Substitutions at the interface of a nanobody and an ABM domain-containing protein

The surface that the nanobody covers on its target, an ABM domain-containing protein, spans helices, neighbouring strands and a loop. It combines a hydrophobic patch with polar and charged side chains. All structures and changes in binding described here are computed predictions, not measurements.

Target sequence: MIYITVKKKLKPGTAEAYLAASQAYTDATRAEPGNLFYEHYRSVDDPDTILTIEAFTDKAAGEAHVNTDHFQNGVDGDAKQYIAERPDIMYIDAADRDGWDKMSEF

Starting nanobody sequence: DVQLQASGGGSVQAGGSLRLSCVASQNSFNIDISGWYRQVPGSQRERVALIYIEFTSYAGSVEGRFTISRDNAKNSIYLQMNNLKPEDSAVYYCRAIDWDDYWGQGTQVTVSS

This is the structural model for those sequences.
Amino acid sequence: MIYITVKKKLKPGTAEAYLAASQAYTDATRAEPGNLFYEHYRSVDDPDTILTIEAFTDKAAGEAHVNTDHFQNGVDGDAKQYIAERPDIMYIDAADRDGWDKMSEF
Amino acid sequence: DVQLQASGGGSVQAGGSLRLSCVASQNSFNIDISGWYRQVPGSQRERVALIYIEFTSYAGSVEGRFTISRDNAKNSIYLQMNNLKPEDSAVYYCRAIDWDDYWGQGTQVTVSS
């Protein structure tokens, strides 16, 4: 599993507009056979910060993702206009993982 | 502002190899979509290769012959071009797709039969 997280600082007061404008790119990415998840979360402490988490089954699935029209037309599509500064990114090749597990404590 | 400097072009016979280099003035290659494009006079620039994190993408005409790579410590991307064909003759441009669109000045590749 290739796991990716992107932290996006938005222009003040634009989080709802960002999420609405990002829906088309989100839906297109989720439709890819190799996409495990593609999800947006809004920071509680800073409502102008969005955390996007995404995962692909393997490197080949990630390469298929970058070959898509929606990726090559621009990540986030029209929602990119609401991003205030260069996003932070962190990724990991979690070869032993294939998605979410349930916590055993619950 | 990001400035991109492309180099490593030249003349080579068919079946030969070249390695293109592109150096960025800032570390824009770590998280950006970066790549190589080429243009023949009278045509639009075409995508040759892209790199995003560790994901790579190639045009069908170069797949298996060309390899894009990145060296974050040197703020650089590379294009290794093997088994070159006359059809690969073009001006090659590096691109960083970050906040803005950044293009290198280009480097000429000429492949003779």

Residues are numbered sequentially along each chain, not by an antibody scheme. At the start, the binder's second complementarity-determining region (CDR2) lies against target Ile4, Val66, Phe71 and Tyr91, while CDR3 meets target Lys80 and the loop around Arg86. Each mutant is made from, and compared with, the reference, meaning the best design so far. Substitutions are always in the binder.

1. The verdict on Ile53Tyr + Trp99Gln is that predicted binding is much worsened. In the reference, binder Ile53 rests on target Ile4 and Tyr91, and binder Trp99 lies along target Glu85, Arg86 and Pro87. The mutant cannot be placed reliably on the target. Crowding at position 53 and loss of nonpolar surface at 99 are both plausible causes.

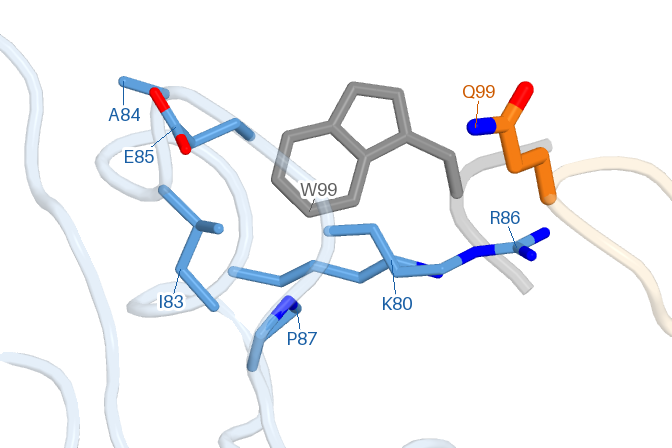
Trp99Gln beside target Glu85, Arg86 and Pro87, with the old side chain gray, the new one orange and target residues blue. Each close-up shows one of several predicted models, with close polar atoms joined by dashes; the discussion ignores those that don't recur across predictions.

2. What Trp99Phe + Asp101Thr does is boost predicted binding. Binder Phe99 keeps target Glu85 and Arg86 and exchanges Pro87 for Ile83. Binder Thr101 hydrogen-bonds to target Lys80, where the aspartate has no stable partner. Elsewhere, binder Arg95 gains a salt bridge to target Asp76, binder Ile97 meets target Val75 and binder Glu54 hydrogen-bonds to target Tyr91, while binder Leu50 eases off target Gln72. The pair may seat CDR3 better, and this mutant becomes the reference.

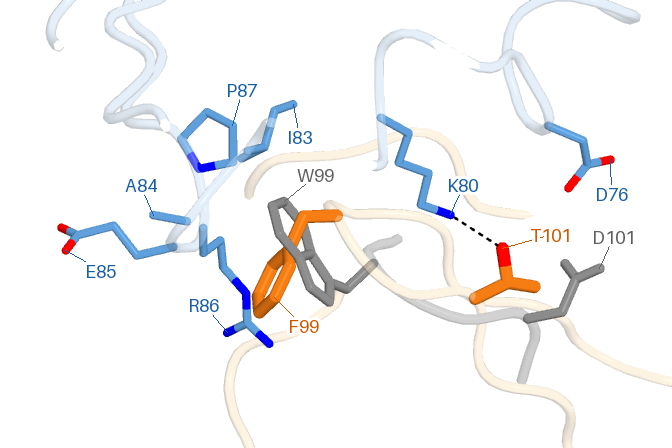
Trp99Phe + Asp101Thr with target Asp76, Lys80, Ile83, Glu85 and Arg86.

3. Tyr52Gln + Phe55Leu + Thr56Val is strongly unfavorable for predicted binding. In the reference, binder Tyr52 sits against target Val66, Phe71 and Ile89, binder Phe55 lies between strand and helix, and binder Thr56 hydrogen-bonds to target Glu63. No dependable complex emerges for the mutant. Glutamine puts an amide on a hydrophobic patch and valine lacks threonine's hydroxyl, either of which could contribute.

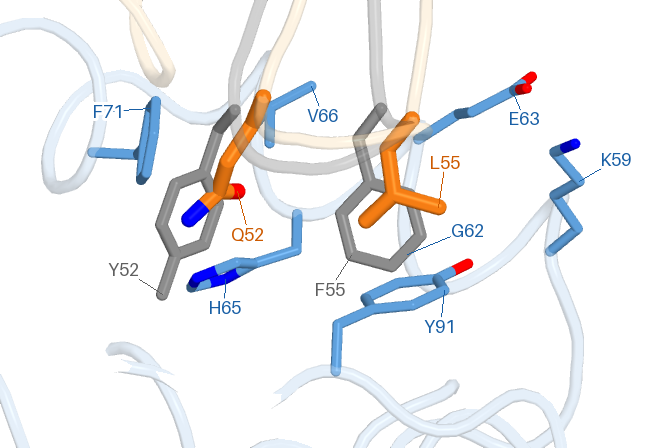
Tyr52Gln + Phe55Leu with target Gly62, Glu63, Val66, Phe71 and Tyr91.

4. In terms of predicted binding, Phe55Ile + Asp98Lys is a large step backward from the reference. Binder Phe55 contacts target Ile2, Ile4, Lys59, Gly62, Glu63 and Val66, and binder Asp98 forms a salt bridge with target Arg86. The mutant's placement is uncertain, but lysine would turn that attraction into repulsion, and isoleucine may fit the space at 55 poorly.

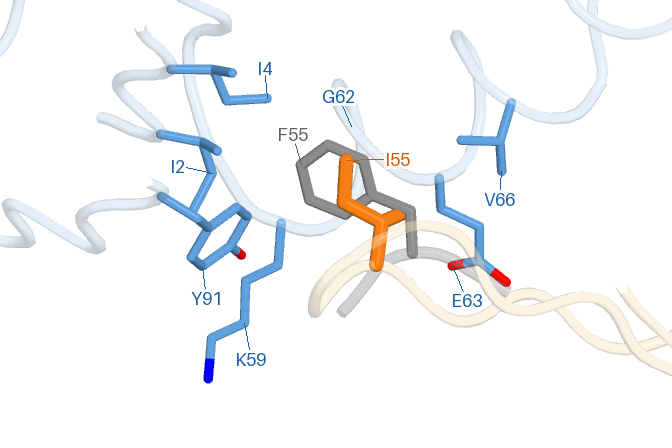
Phe55Ile among target Ile2, Ile4, Gly62, Glu63 and Val66.

5. The modelled grip of the Ser28Lys + Leu50Ile + Tyr52Val mutant loosens sharply. In the reference, binder Ser28 and Leu50 only graze target Arg86 and Gln72, respectively, whereas binder Tyr52 covers the hydrophobic patch. Valine's shorter reach is a likely cause, although the mutant yields no trustworthy arrangement in which to check this.

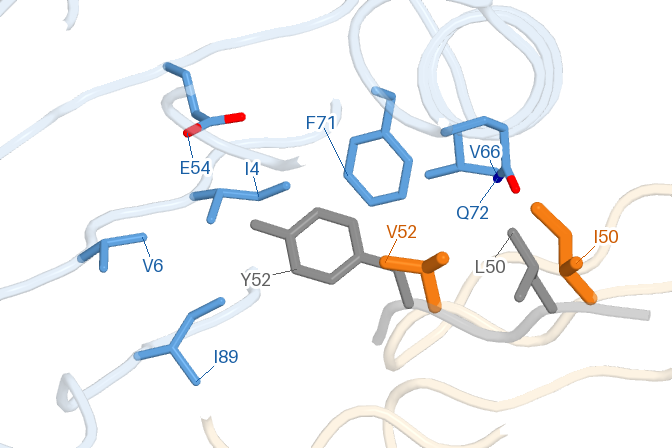
Leu50Ile + Tyr52Val with target Val66, Phe71, Gln72 and Ile89.

6. Computed binding strength for Phe55Arg + Asp98Ser is far lower than for the reference. Arginine brings a charge into the largely nonpolar space by target Ile4 and Val66, and serine cannot keep the salt bridge to target Arg86. Both explanations are inferred from the old contacts, since the new ones are unresolved.

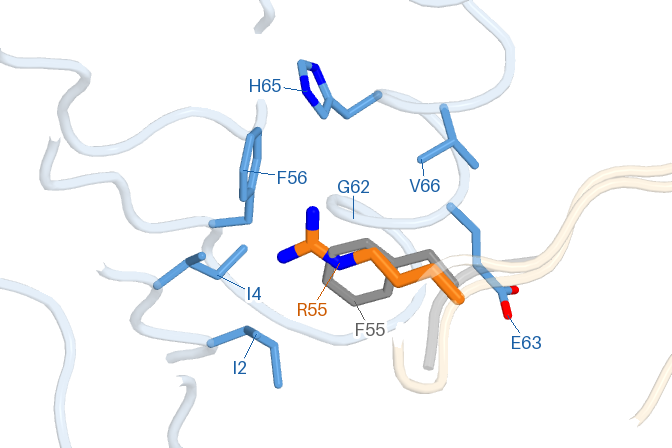
Phe55Arg, laid onto the reference pose, with target Ile4, Gly62, Glu63 and Val66.

7. For Phe55Val + Asp98Asn, the predicted verdict is greatly worsened binding. The mutant has no well-defined position on the target. Valine probably spans less of the gap between target Ile4 and the helix, and asparagine keeps aspartate's shape without the charge that pairs with target Arg86.

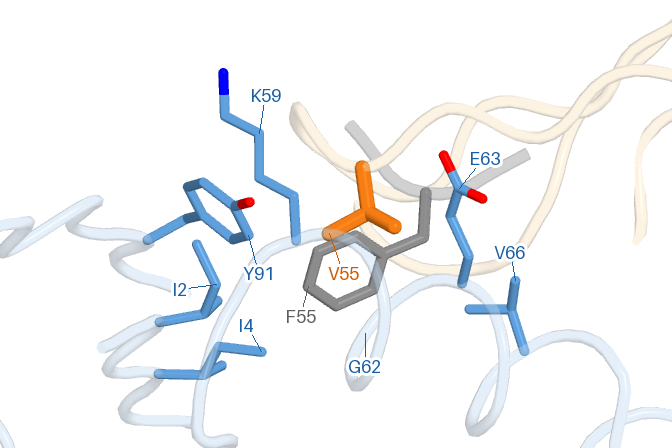
Phe55Val with target Ile2, Ile4, Glu63, Val66 and Tyr91.

8. The effect of Tyr52Leu + Asp98Pro + Phe99Trp is to reduce predicted binding severely. The mutant, which cannot be docked with confidence, gives up the ring facing target Phe71 and the charge facing target Arg86. Proline may also distort CDR3. Tryptophan at 99 is compatible with the starting complex, so it seems the least likely cause of so large a loss.

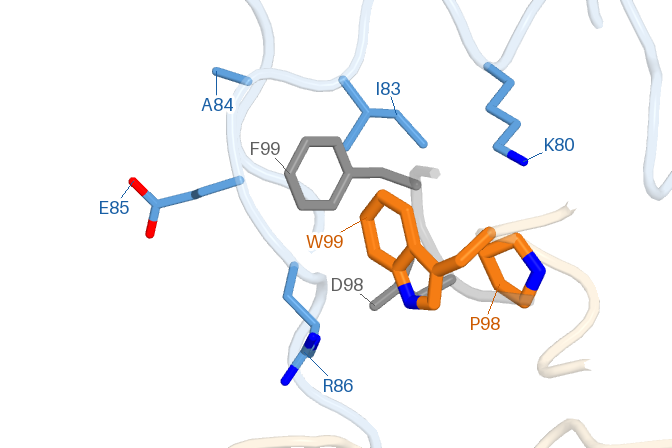
Asp98Pro + Phe99Trp, laid onto the reference pose, with target Lys80, Ile83, Glu85 and Arg86.

9. Ser57Arg + Arg95Tyr is predicted to be highly unfavorable for binding. In the reference, binder Ser57 fits against target Val66 and hydrogen-bonds to Asn67, while binder Arg95 pairs with target Asp76. The new contacts are undetermined. Arginine may be too large for the serine's place, and tyrosine cannot form the salt bridge.

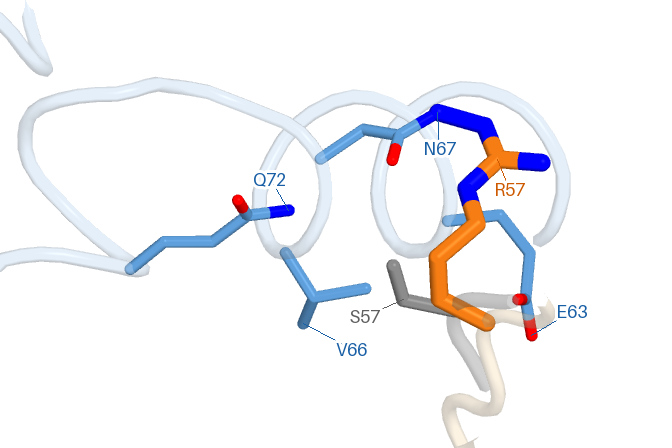
Ser57Arg near target Glu63, Val66, Asn67 and Gln72.

10. In modelled binding, Ser28Ile + Leu50Thr + Asp98Glu is a step backward. Binder Ile28 has no stable partner, and Thr50 only brushes target Gln72. Binder Glu98 makes a backbone hydrogen bond to target Lys80 but loses the salt bridge to Arg86, which binder Asp32 takes up. Binder Arg95, Ile97 and Thr101 also lose their contacts with target Asp76, Val75 and Lys80, suggesting that the longer acid may displace CDR3.

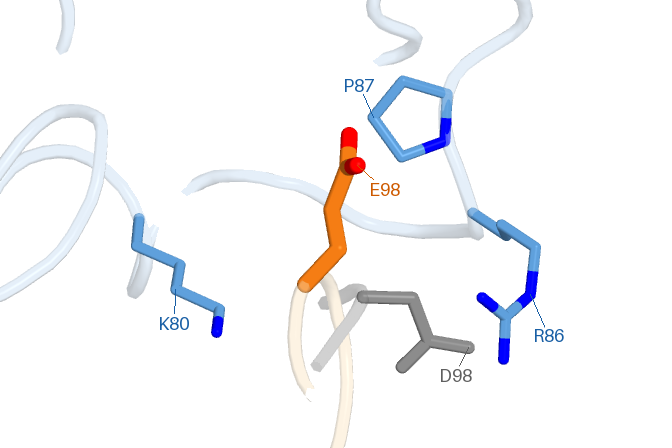
Asp98Glu with target Lys80, Arg86 and Pro87.

11. The predicted grip of Ile33Trp + Tyr52Glu on the target loosens greatly. In the reference, binder Ile33 touches target Phe71 and Val75, adjoining the patch under binder Tyr52. No reliable complex is obtained for the mutant. Tryptophan may crowd the helix, and burying a carboxylate against nonpolar side chains is generally costly.

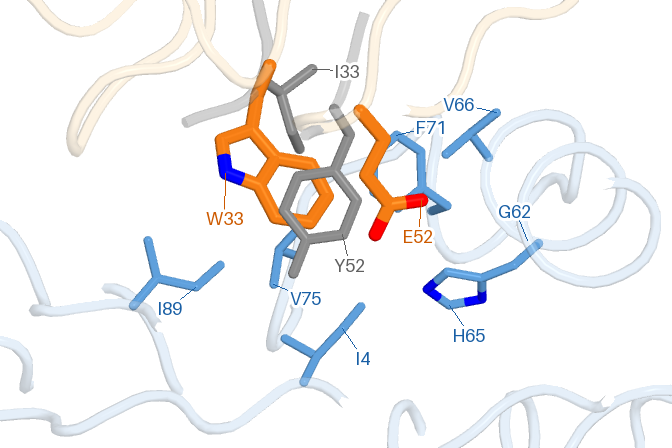
Ile33Trp + Tyr52Glu with target Val66, Phe71, Val75 and Ile89.

12. Expected binding strength for Phe55Leu + Thr56Lys + Phe99Leu is higher than for the reference. Binder Leu55 keeps target Gly62, Glu63 and Val66, releases Ile2, Ile4 and Lys59, and gains Tyr91. Binder Lys56 makes a backbone hydrogen bond to target Glu63, whose charge it may also complement. Binder Leu99 keeps target Ile83 and Glu85 but leaves Arg86. Binder Arg47 replaces Ser57 in hydrogen-bonding to target Asn67, while binder Glu54 and Thr101 lose their hydrogen bonds. Neither 55 nor 99 appears to need a ring, which points to Tyr52Gln or Thr56Val as the problem in mutant 3. All three substitutions are carried forward.

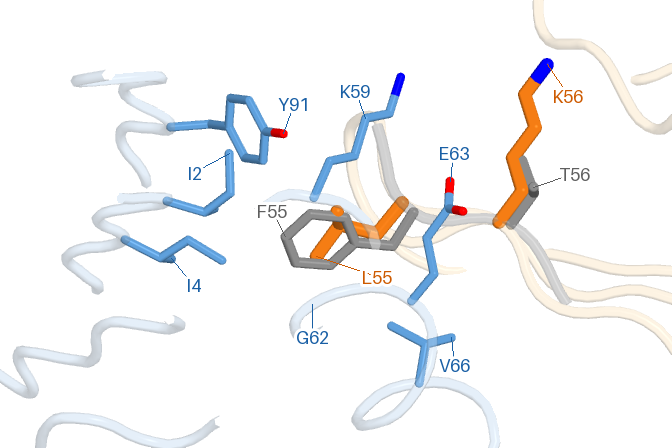
Phe55Leu + Thr56Lys with target Ile4, Gly62, Glu63, Val66 and Tyr91.

13. The computed verdict on Asn30Gly + Ile97Phe is much worsened binding. Binder Gly30 loses a glancing contact with target Arg86, and binder Phe97 fails to keep isoleucine's hold on target Val75. Binder Ile33 also leaves that valine, and the salt bridge from binder Arg95 to target Asp76 breaks. New contacts from binder Ile31 and Asp32 to target Ile89 and Arg86 apparently do not compensate. The ring may be too bulky to lie against the helix.

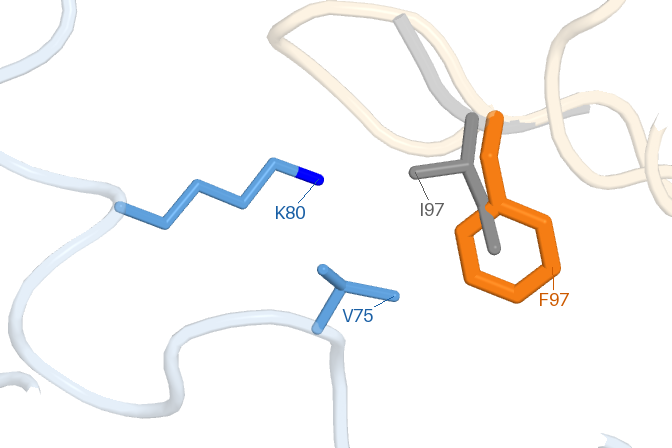
Ile97Phe with target Val75 and Lys80.

14. What Ser28Asn + Tyr58Arg does is reduce predicted binding steeply. Binder Asn28 skims target Arg86, where serine has no stable contact in this reference. Binder Arg58 lightly touches target Glu63 as well as Asn67, which the tyrosine also grazes. These marginal differences do not explain the loss.

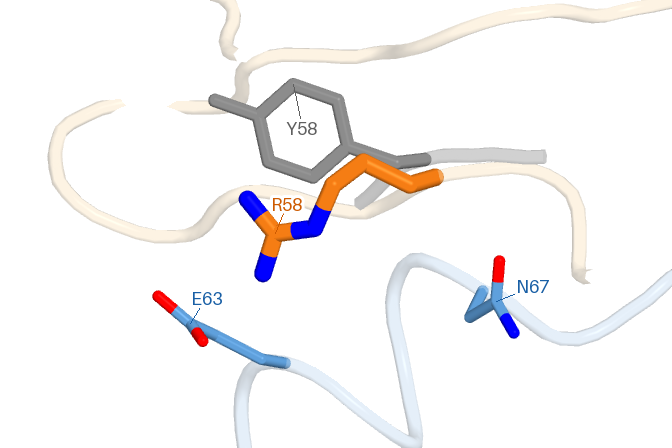
Tyr58Arg with target Glu63 and Asn67.

15. Ile31Leu + Ile53Ala is favorable for predicted binding. Binder position 31 has no stable contact before or after. Binder Ala53 keeps target Tyr91 but releases Ile4 and Ile89, and binder Tyr52 now reaches target Ile4. Binder Leu50 and Asn30 gain target Phe71 and Arg86, respectively, while binder Leu99 loses target Ile83. A smaller residue at 53 may let its neighbours settle closer, though its effect is not isolated. This mutant becomes the reference.

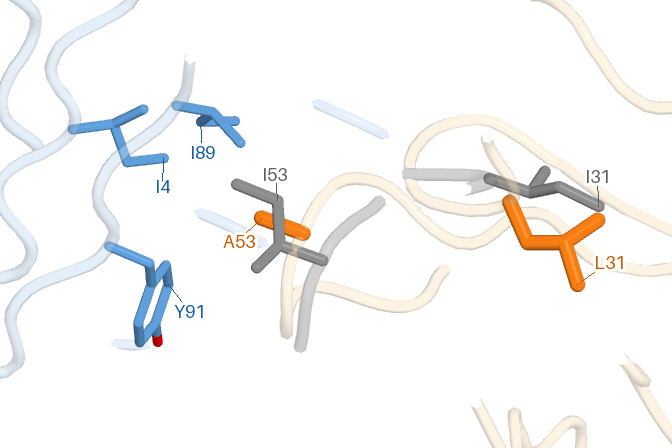
Ile31Leu + Ile53Ala with target Ile4, Ile89 and Tyr91.

16. In terms of computed binding, Ser28Asp + Ser57Ala + Asp100Tyr is a step back from the reference. Binder Asp28 preserves a backbone hydrogen bond to target Arg86. Binder Ala57 stays against target Val66 and Asn67 but loses serine's hydrogen bond to the Val66 backbone. Binder Tyr100 only grazes target Lys80, where aspartate makes a backbone hydrogen bond. Either lost bond could account for the decline.

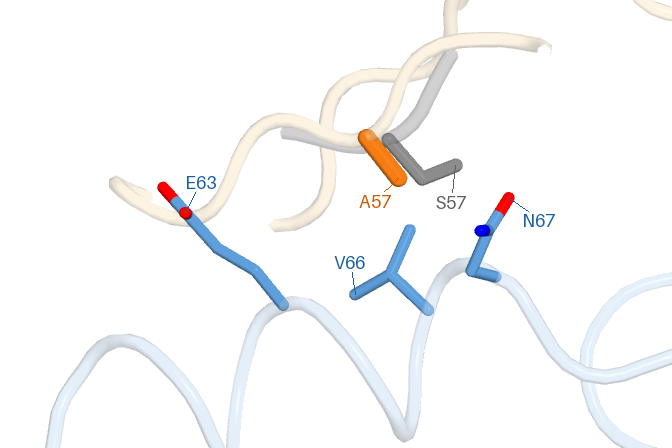
Ser57Ala with target Glu63, Val66 and Asn67.

The best design overall is mutant 15, which carries Ile31Leu + Ile53Ala + Phe55Leu + Thr56Lys + Trp99Leu + Asp101Thr relative to the start. Its predicted binding is far better than that of the starting nanobody, and its interface is modelled with confidence.

Final sequence: DVQLQASGGGSVQAGGSLRLSCVASQNSFNLDISGWYRQVPGSQRERVALIYAELKSYAGSVEGRFTISRDNAKNSIYLQMNNLKPEDSAVYYCRAIDLDTYWGQGTQVTVSS

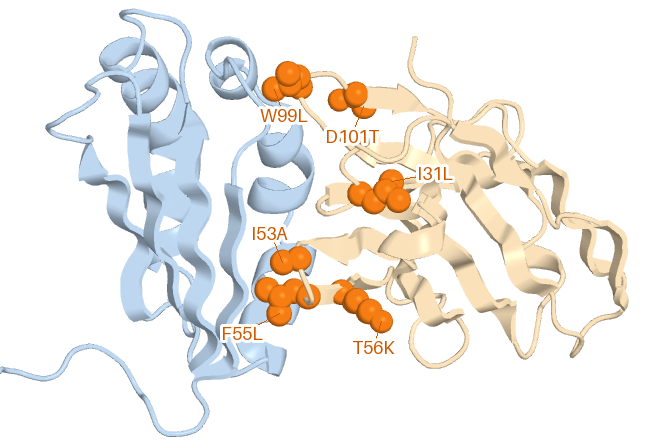
The whole final complex, with the target pale blue, the binder pale orange and side chains that differ from the start as orange spheres.

Because every mutant combines substitutions, preferences at single positions remain inferences. The predictions favor a hydrophobic centre in which binder Tyr52 covers target Ile4, Val66, Phe71 and Ile89 and hydrogen-bonds to target Glu54. Around it, the favored binder has a small residue at 53, leucine at 55, lysine at 56 beside target Glu63, serine at 57, and isoleucines at 33 and 97 against target Val75. In CDR3, the predictions favor Arg95 and Asp98 for salt bridges to target Asp76 and Arg86, a medium-sized hydrophobic residue at 99, and Asp100 and Thr101 for hydrogen bonds to target Lys80. They disfavor binders that replace Tyr52 or Asp98, put charged or beta-branched side chains at 55, or add bulk at 33, 53, 57 or 97.